Client: My starting design is this 63-residue minibinder: RYRERSPRFREYRRAYYSYWDEYRELRRKGGNMTPEERRRLMLLLSAIQQFQFFAVRAFFRRR

Its target is bacterial lipoprotein signal peptidase: MTTQTAVEQTLHWVDKVIIGENFCPFARKERDSHRIRAVATEETDNGLILQALLDEMQLLENQSNIETTLLIITNGVKDFFDYLDLVDLANRLLKQEQYEGVFQLATFHPDYMFADAPADATSHYTNRSPFPMLHIIREESLELALETFPNPENIPVRNIKHAEKLGKAFFQQLLGSHDQTK

Predicted structure:
């Protein structure tokens, strides 16, 4: 699979799962204005992936017209816990490079699993992206978003119910599974 | 880089990264974790995931 195809598949997944299904009408504005950057790395070495991450944070620092970056990891960290080890290293890189307080990282992985849910829970799919990826979020934007949701503890319950209503087949077709409705 | 966040947000960030710090220490033990430490690892992961789940959805749902 080419890096261009991986970027296109990931943005399609973002459009349908994260933005679509009327989850977030305001994210569509960001998407439509090209403020969401998606870029892939084929590196498998954690150090080289972290260099790619650093490059993207430097780009975001210098390009205020880009709201956020999805760094897509097409070949590395295929095991979910290896991916979490990479995330820990990435958080330490943010601190080392003086980006703590500027950016935060959100996580998505094809085998994402919420620790407090059964292994077969449909709610896992809300964070199962087509490829491992690091979502670089501006901390200022995150702070603003969190201020508009005064009861954040209620969001997981609502999203679990919505994921169950959509069903596994909906998510699976977006992750490269065959369309079972045709 | 010198943007100051609200005290509430800074406390939230501190808690979030403290969960990662403890997760890393337990993860480093690998197969040497006690059953209680394994349970704690999963509770820490759940806390980390709740933070990120909310943050991502709030980010995409802001007005």
């Amino acid at each position: 699979m080419t890096t261009q195809t991986a970027v296109e598949q990931t943005l399609h997944w973002v459009d349908k799962v994260i933005i679509g299904e009327n989850f977030c009408p305001f994210a569509r504005k960001e998407r439509d204005s090209h403020r969401i950057r998606a870029v892939a790395t084929e590196e498998t070495d954690n150090g080289l992936i972290l260099q790619a991450l650093l490059d993207e944070m430097q780009l975001l620092e210098n390009q205020s017209n880009i709201e956020t970056t999805l760094l897509i990891i097409t070949n590395g960290v295929k095991d979910f816990f290896d991916y979490l080890d990479l995330v820990d290293l990435a958080n330490r890189l943010l601190k080392q490079e003086q980006y703590e307080g500027v950016f935060q990282l959100a996580t998505f992985h094809p085998d994402y699993m919420f620790a407090d849910a059964p292994a077969d829970a449909t709610s896992h799919y809300t964070n199962r992206s087509p490829f491992p990826m690091l979502h670089i979020i501006r901390e200022e934007s995150l702070e603003l978003a969190l201020e508009t949701f005064p009861n954040p503890e209620n969001i997981p319950v609502r999203n679990i119910k919505h994921a169950e209503k959509l069903g596994k087949a909906f998510f699976q077709q977006l992750l490269g599974s065959h369309d079972q409705t045709k | 880089r010198y943007r100051e966040r609200s005290p509430r947000f800074r406390e939230y960030r501190r808690a979030y990264y403290s969960y990662w710090d403890e997760y890393r220490e337990l993860r480093r033990k690998g197969g040497n974790m006690t059953p209680e430490e394994r349970r704690r690892l999963m509770l820490l992961l759940s806390a980390i995931q709740q933070f990120q789940f909310f943050a991502v959805r709030a980010f995409f749902r802001r007005r």

How does it sit?

Consultant: The structures and binding outcomes here are all predictions, with no measured affinities behind them. The binder's opening loop and first helix face acidic target residues, including Asp85, Asp88 and Glu139. Its second helix lies across the target strand carrying Ala106 and Thr107, extending aromatic side chains toward Ile18, Ile137 and Pro156.

Client: What does Q52E/V56E do?

Consultant: The predicted effect is positive, and both changes are kept. In the second helix, Glu52 preserves glutamine's hydrogen bond to target Thr107 and bonds to that residue's backbone instead of Leu105's. Glu56 retains valine's packing against target Ala106 and Phe108 while adding a hydrogen bond to His135. Carboxylates seem to suit these donors, though either change could be responsible.

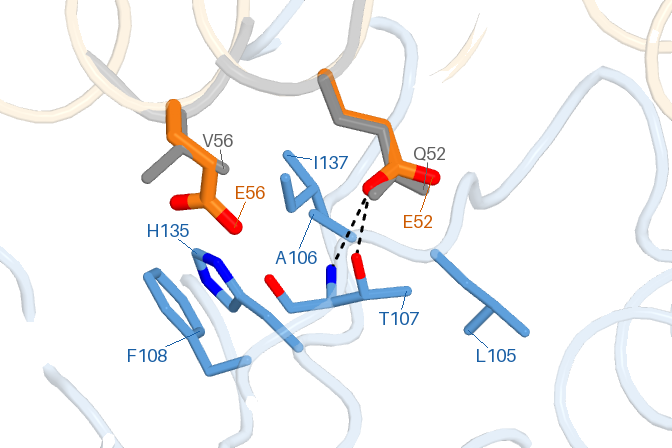
Q52E/V56E near target Thr107 and His135, with old side chains gray, new ones orange and target residues blue. Dashes in these pictures mark polar contacts in a single prediction; the text goes by what most predictions agree on, which may be fewer bonds.

Client: And R13L/M42V/R63T?

Consultant: Its predicted effect is strongly negative. Leucine in the first helix cannot reproduce Arg13's salt bridge to target Glu139, a plausible cause. Binder Val42 still meets target Ala115, and the binder's last residue remains peripheral.

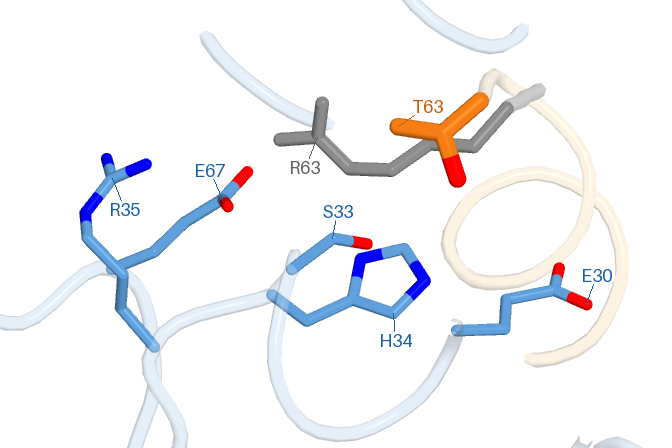
R63T near target Glu30 and His34.

Client: How about Y23I/R57Q?

Consultant: The predicted effect is neutral, so neither is kept. The first helix loses Tyr23's contact with target Leu84. In the second, Gln57 trades arginine's links to target Glu21, Thr126 and Asn127 for a hydrogen bond to Ile18's backbone. The binder shifts, and new contacts elsewhere may compensate.

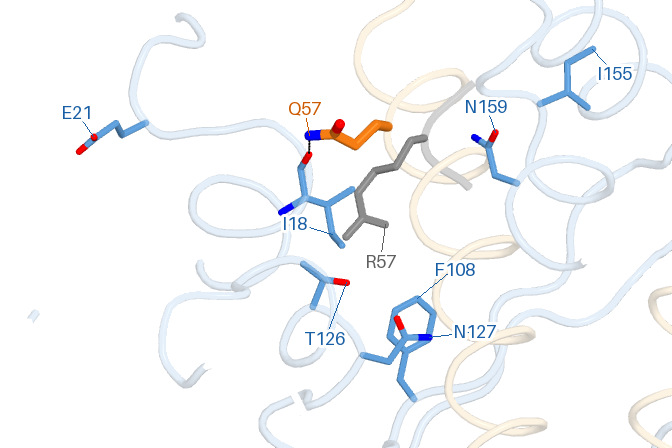
R57Q near target Ile18, Glu21 and Asn127.

Client: What comes of F54W/A58V?

Consultant: Predicted binding is essentially unchanged, and the best design so far stands. Both changes enlarge second-helix side chains. Trp54 keeps target Pro152 while swapping Glu153 and Pro156 for Leu146 and Ile155; Val58 touches target Ala145 and Phe149, as alanine does. The extra bulk apparently adds little.

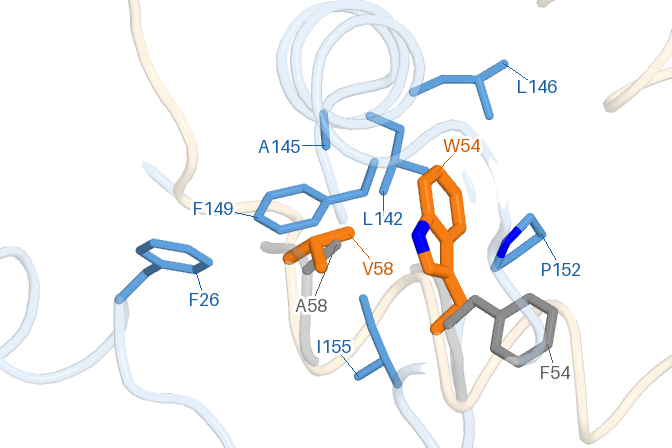
F54W/A58V near target Ala145, Leu146, Phe149 and Pro152.

Client: And the S46A/A55V mutant?

Consultant: Its predicted effect is neutral too, and it is set aside. In the second helix, Ala46 still touches target Asp116 but lacks serine's hydrogen bond. Val55, like alanine, rests against target Leu142.

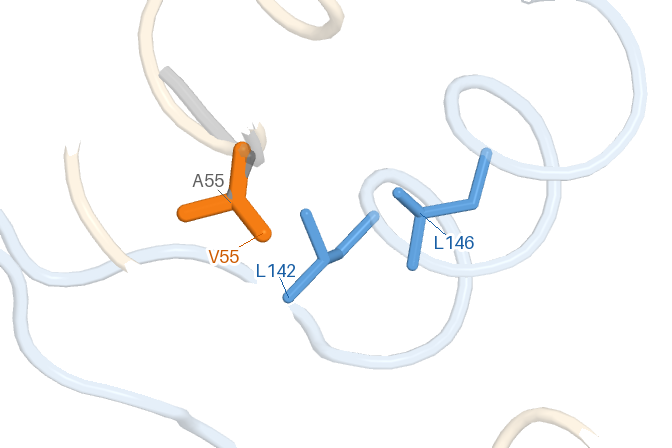
A55V beside target Leu142 and Leu146.

Client: What about E52K/F60V?

Consultant: A large negative effect is predicted. Lys52 loses glutamate's hydrogen bonds to target Thr107, plausibly because its charged amine cannot accept them. Val60 leaves phenylalanine's site around target Ile18 and His135 for Glu153, and the binder repositions. Either loss could matter.

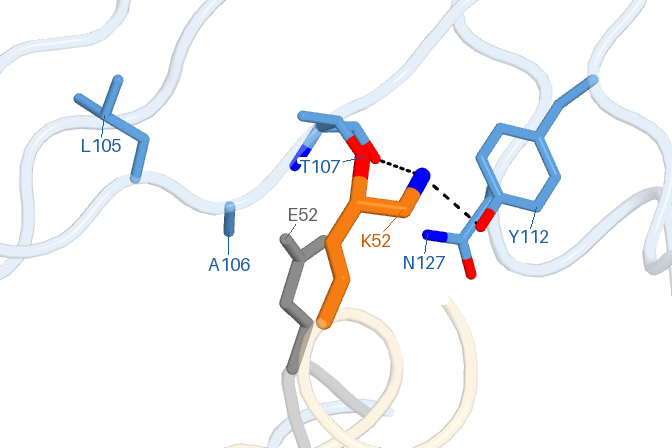
E52K near target Leu105, Ala106 and Thr107.

Client: How does F9L/F59Y fare?

Consultant: The predicted effect is positive, making this the best design so far. In the second helix, Tyr59 preserves ring packing against target His135 and Ile137 and gains a hydrogen bond to Glu67, a natural partner for a hydroxyl. In the first, Leu9 keeps phenylalanine's contacts with target Leu142, Glu143 and Leu146, losing Glu139. The new bond may explain the gain, but neither change is tested alone.

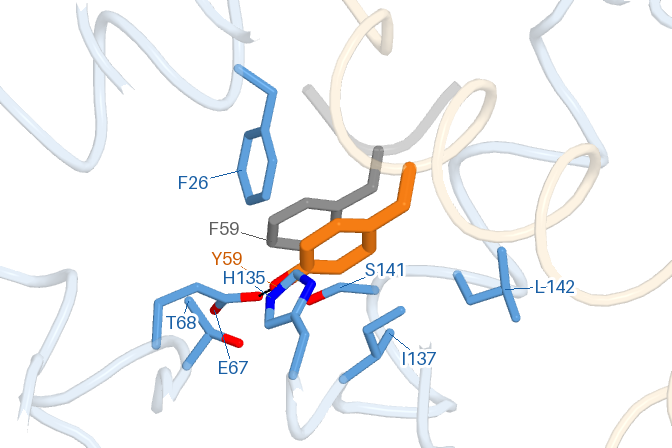
F59Y among target Glu67, His135 and Ile137.

Client: What does R1Y/R5E/R61T do?

Consultant: It has a negative predicted effect. The opening loop loses salt bridges from Arg1 to target Glu61 and Glu97, and from Arg5 to target Glu143. That acidic surface probably prefers positive charge. Binder Thr61 also only grazes target Cys24 and Phe149, which arginine lies against.

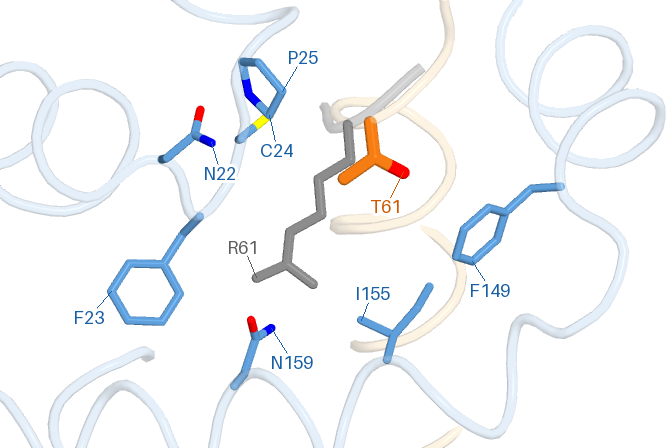
R61T near target Asn22, Cys24 and Phe149.

Client: And R13I/R24V?

Consultant: The prediction is strongly negative. These first-helix positions still touch target Glu139 and Asp88, respectively, but both salt bridges disappear. Removing the like-charge encounter between binder Arg24 and target Arg92 apparently cannot compensate.

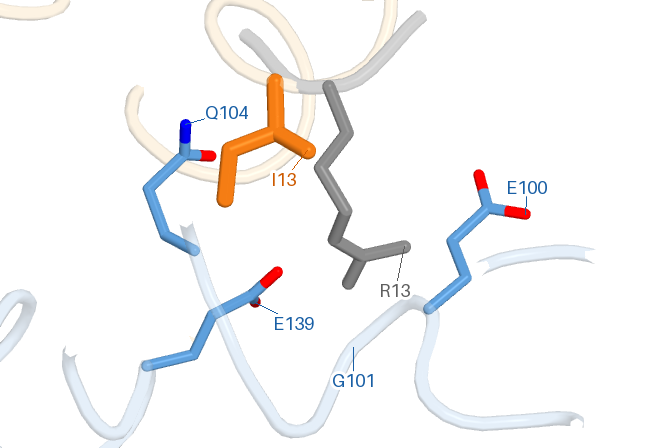
R13I near target Glu100 and Glu139.

Client: What happens with Y12K/S46A?

Consultant: Here the predicted effect is sharply negative. Lys12 in the first helix forfeits tyrosine's packing and hydrogen bond with target Gln104, while Ala46 loses the bond to target Asp116. Since S46A is tolerated alongside A55V, suspicion falls on Y12K, although the backgrounds differ.

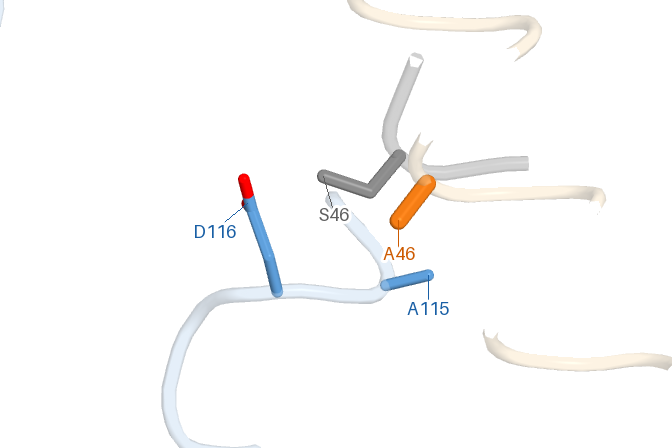
S46A beside target Ala115 and Asp116.

Client: How about Q49L/R62Y?

Consultant: This mutant has a large negative predicted effect. In the second helix, Leu49 still touches target Tyr112 but cannot make glutamine's hydrogen bonds to the backbone of Met113 and Ala115, a likely cost. In the binder's tail, Tyr62 keeps target Ala145 and gains Phe149, but loses Phe26 and Leu144.

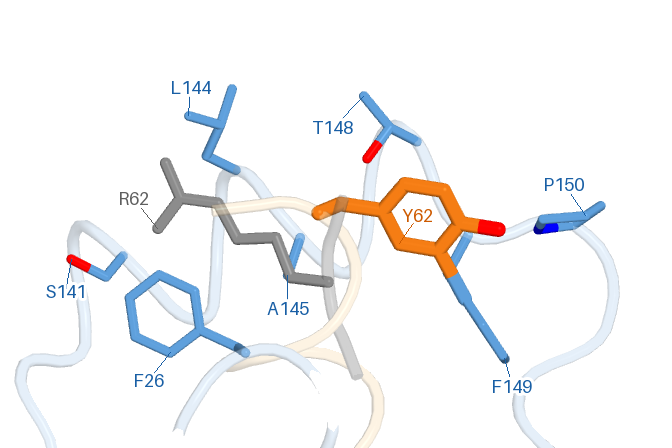
R62Y near target Phe26, Ala145 and Phe149.

Client: And R57N/F60W/R61A?

Consultant: A positive effect is predicted, and all three second-helix changes carry forward. Asn57 hydrogen-bonds to target Asn159, replacing arginine's bonds to Thr126 and Asn127. Trp60 keeps target Ile18, Ala27 and His135 and reaches Ile36, suggesting that a larger ring suits this mostly hydrophobic patch. Ala61 leaves target Asn22, Cys24 and Phe149 for Ile155. Their contributions cannot be separated.

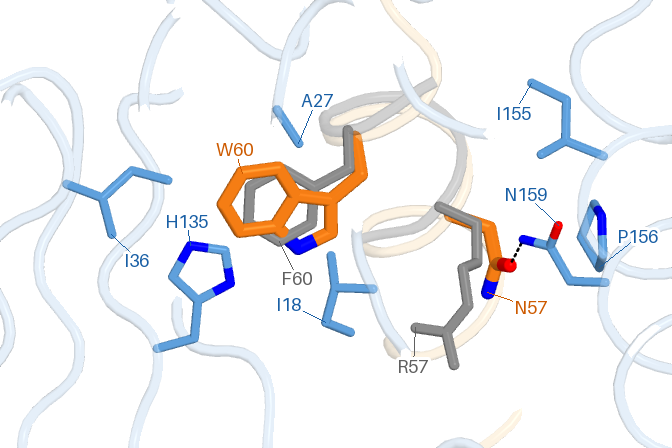
R57N/F60W among target Ile18, Ile36, His135 and Asn159.

Client: What does Q49F/F53L give?

Consultant: Against the best design so far, the predicted effect is strongly negative. Phe49 gains contacts with target Phe80 and Leu84, yet loses glutamine's backbone hydrogen bonds, as leucine does. Added packing seems a poor substitute. A helical turn away, Leu53 keeps target Pro156 but loses Phe114 and Ile160, which may also hurt.

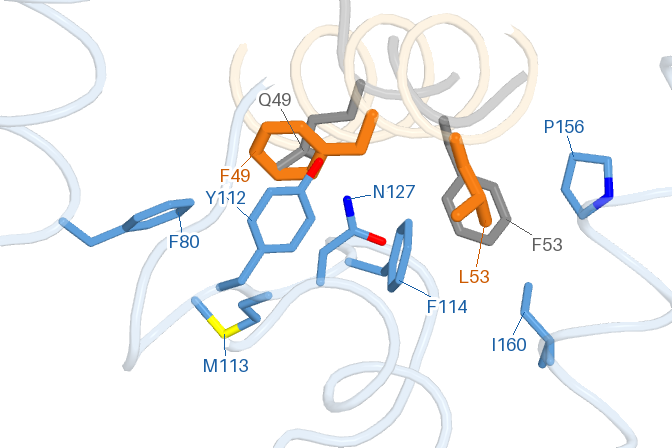
Q49F/F53L near target Phe80, Met113, Phe114 and Pro156.

Client: How does R3M/E52D/A61M fare?

Consultant: Its predicted effect is negative. Asp52 retains glutamate's charge but appears too short to hydrogen-bond to target Thr107. In the loop, Met3 preserves the backbone bond to target Glu100, while Met61 adds packing around target Cys24 and Phe149. That makes lost reach the likeliest explanation.

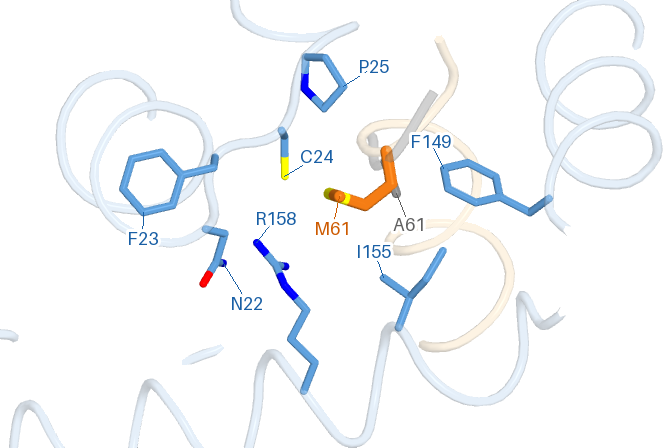
A61M near target Cys24, Phe149 and Ile155.

Client: What about S6M/E56M/Y59R?

Consultant: The predicted effect is heavily negative. Met6 in the loop loses serine's hold on target Glu143, Met56 abandons target His135 for Leu142, and Arg59 finds no lasting partner in place of tyrosine's. The whole binder moves, obscuring individual effects.

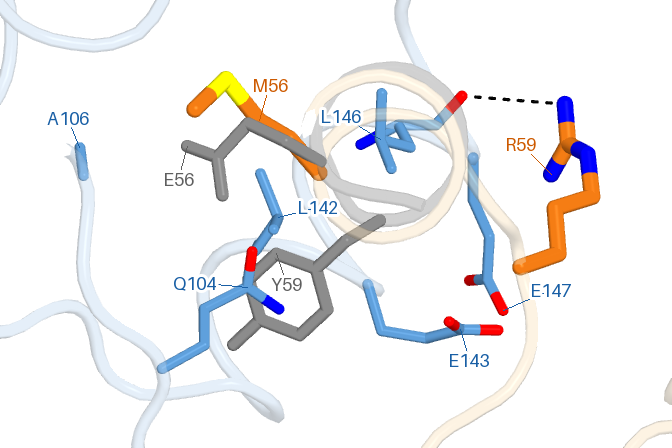
E56M/Y59R near target Leu142, Glu143 and Leu146, with the old binder overlaid on the new pose.

Client: And E52N/F53L/Y59A?

Consultant: A strongly negative effect is predicted. Asn52 still hydrogen-bonds to target Thr107, but Leu53 loses target Ile160, and Ala59 retains only target Ile137 of tyrosine's partners. Removing two aromatic rings from the second helix probably sacrifices too much packing, along with the bond to target Glu67.

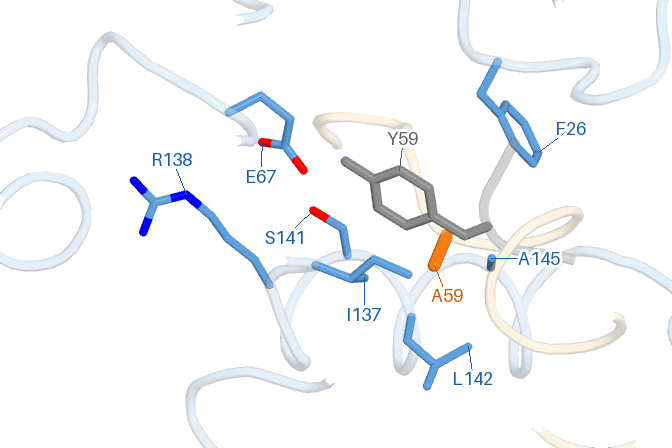
Y59A near target Phe26, Glu67 and Ile137.

Client: Which design is best overall?

Consultant: The one combining F9L/Q52E/V56E/R57N/F59Y/F60W/R61A. Its interface is modelled with confidence, and its predicted binding is far better than the starting design's: RYRERSPRLREYRRAYYSYWDEYRELRRKGGNMTPEERRRLMLLLSAIQQFEFFAENAYWARR

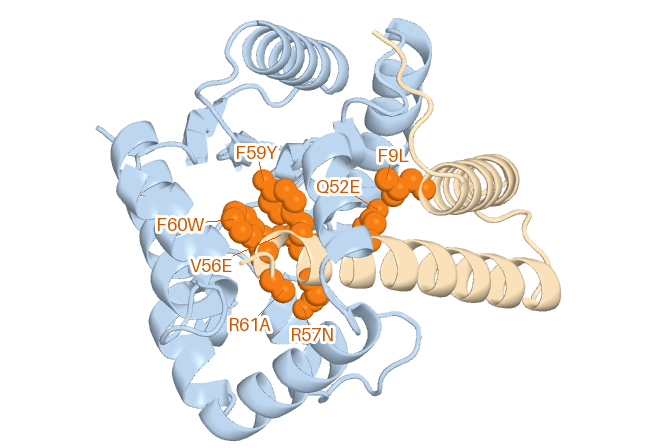
The final complex, with the target pale blue, the binder pale orange and side chains differing from the start as orange spheres.

Client: So what does this target want from a binder?

Consultant: Because the changes come in groups, individual preferences are inferences. The predictions favor a second helix that mixes polar and aromatic side chains. Gln49 bonds to the target backbone at Met113 and Ala115, Glu52 to target Thr107, Glu56 to target His135, and Asn57 to target Asn159. Rings suit binder position 53, against target Phe114 and Ile160; position 59, with a hydroxyl for target Glu67; and position 60, where tryptophan reaches target Ile36.

Elsewhere, they favor binder arginines at 1, 5, 13 and 24, facing acidic target residues, and probably tyrosine at 12. Binder positions 54, 55 and 58 appear to tolerate more bulk without benefit. The predictions argue against stripping those arginines, making positions 49 or 56 hydrophobic, shortening Glu52 or reversing its charge, and removing the rings at 53, 59 and 60.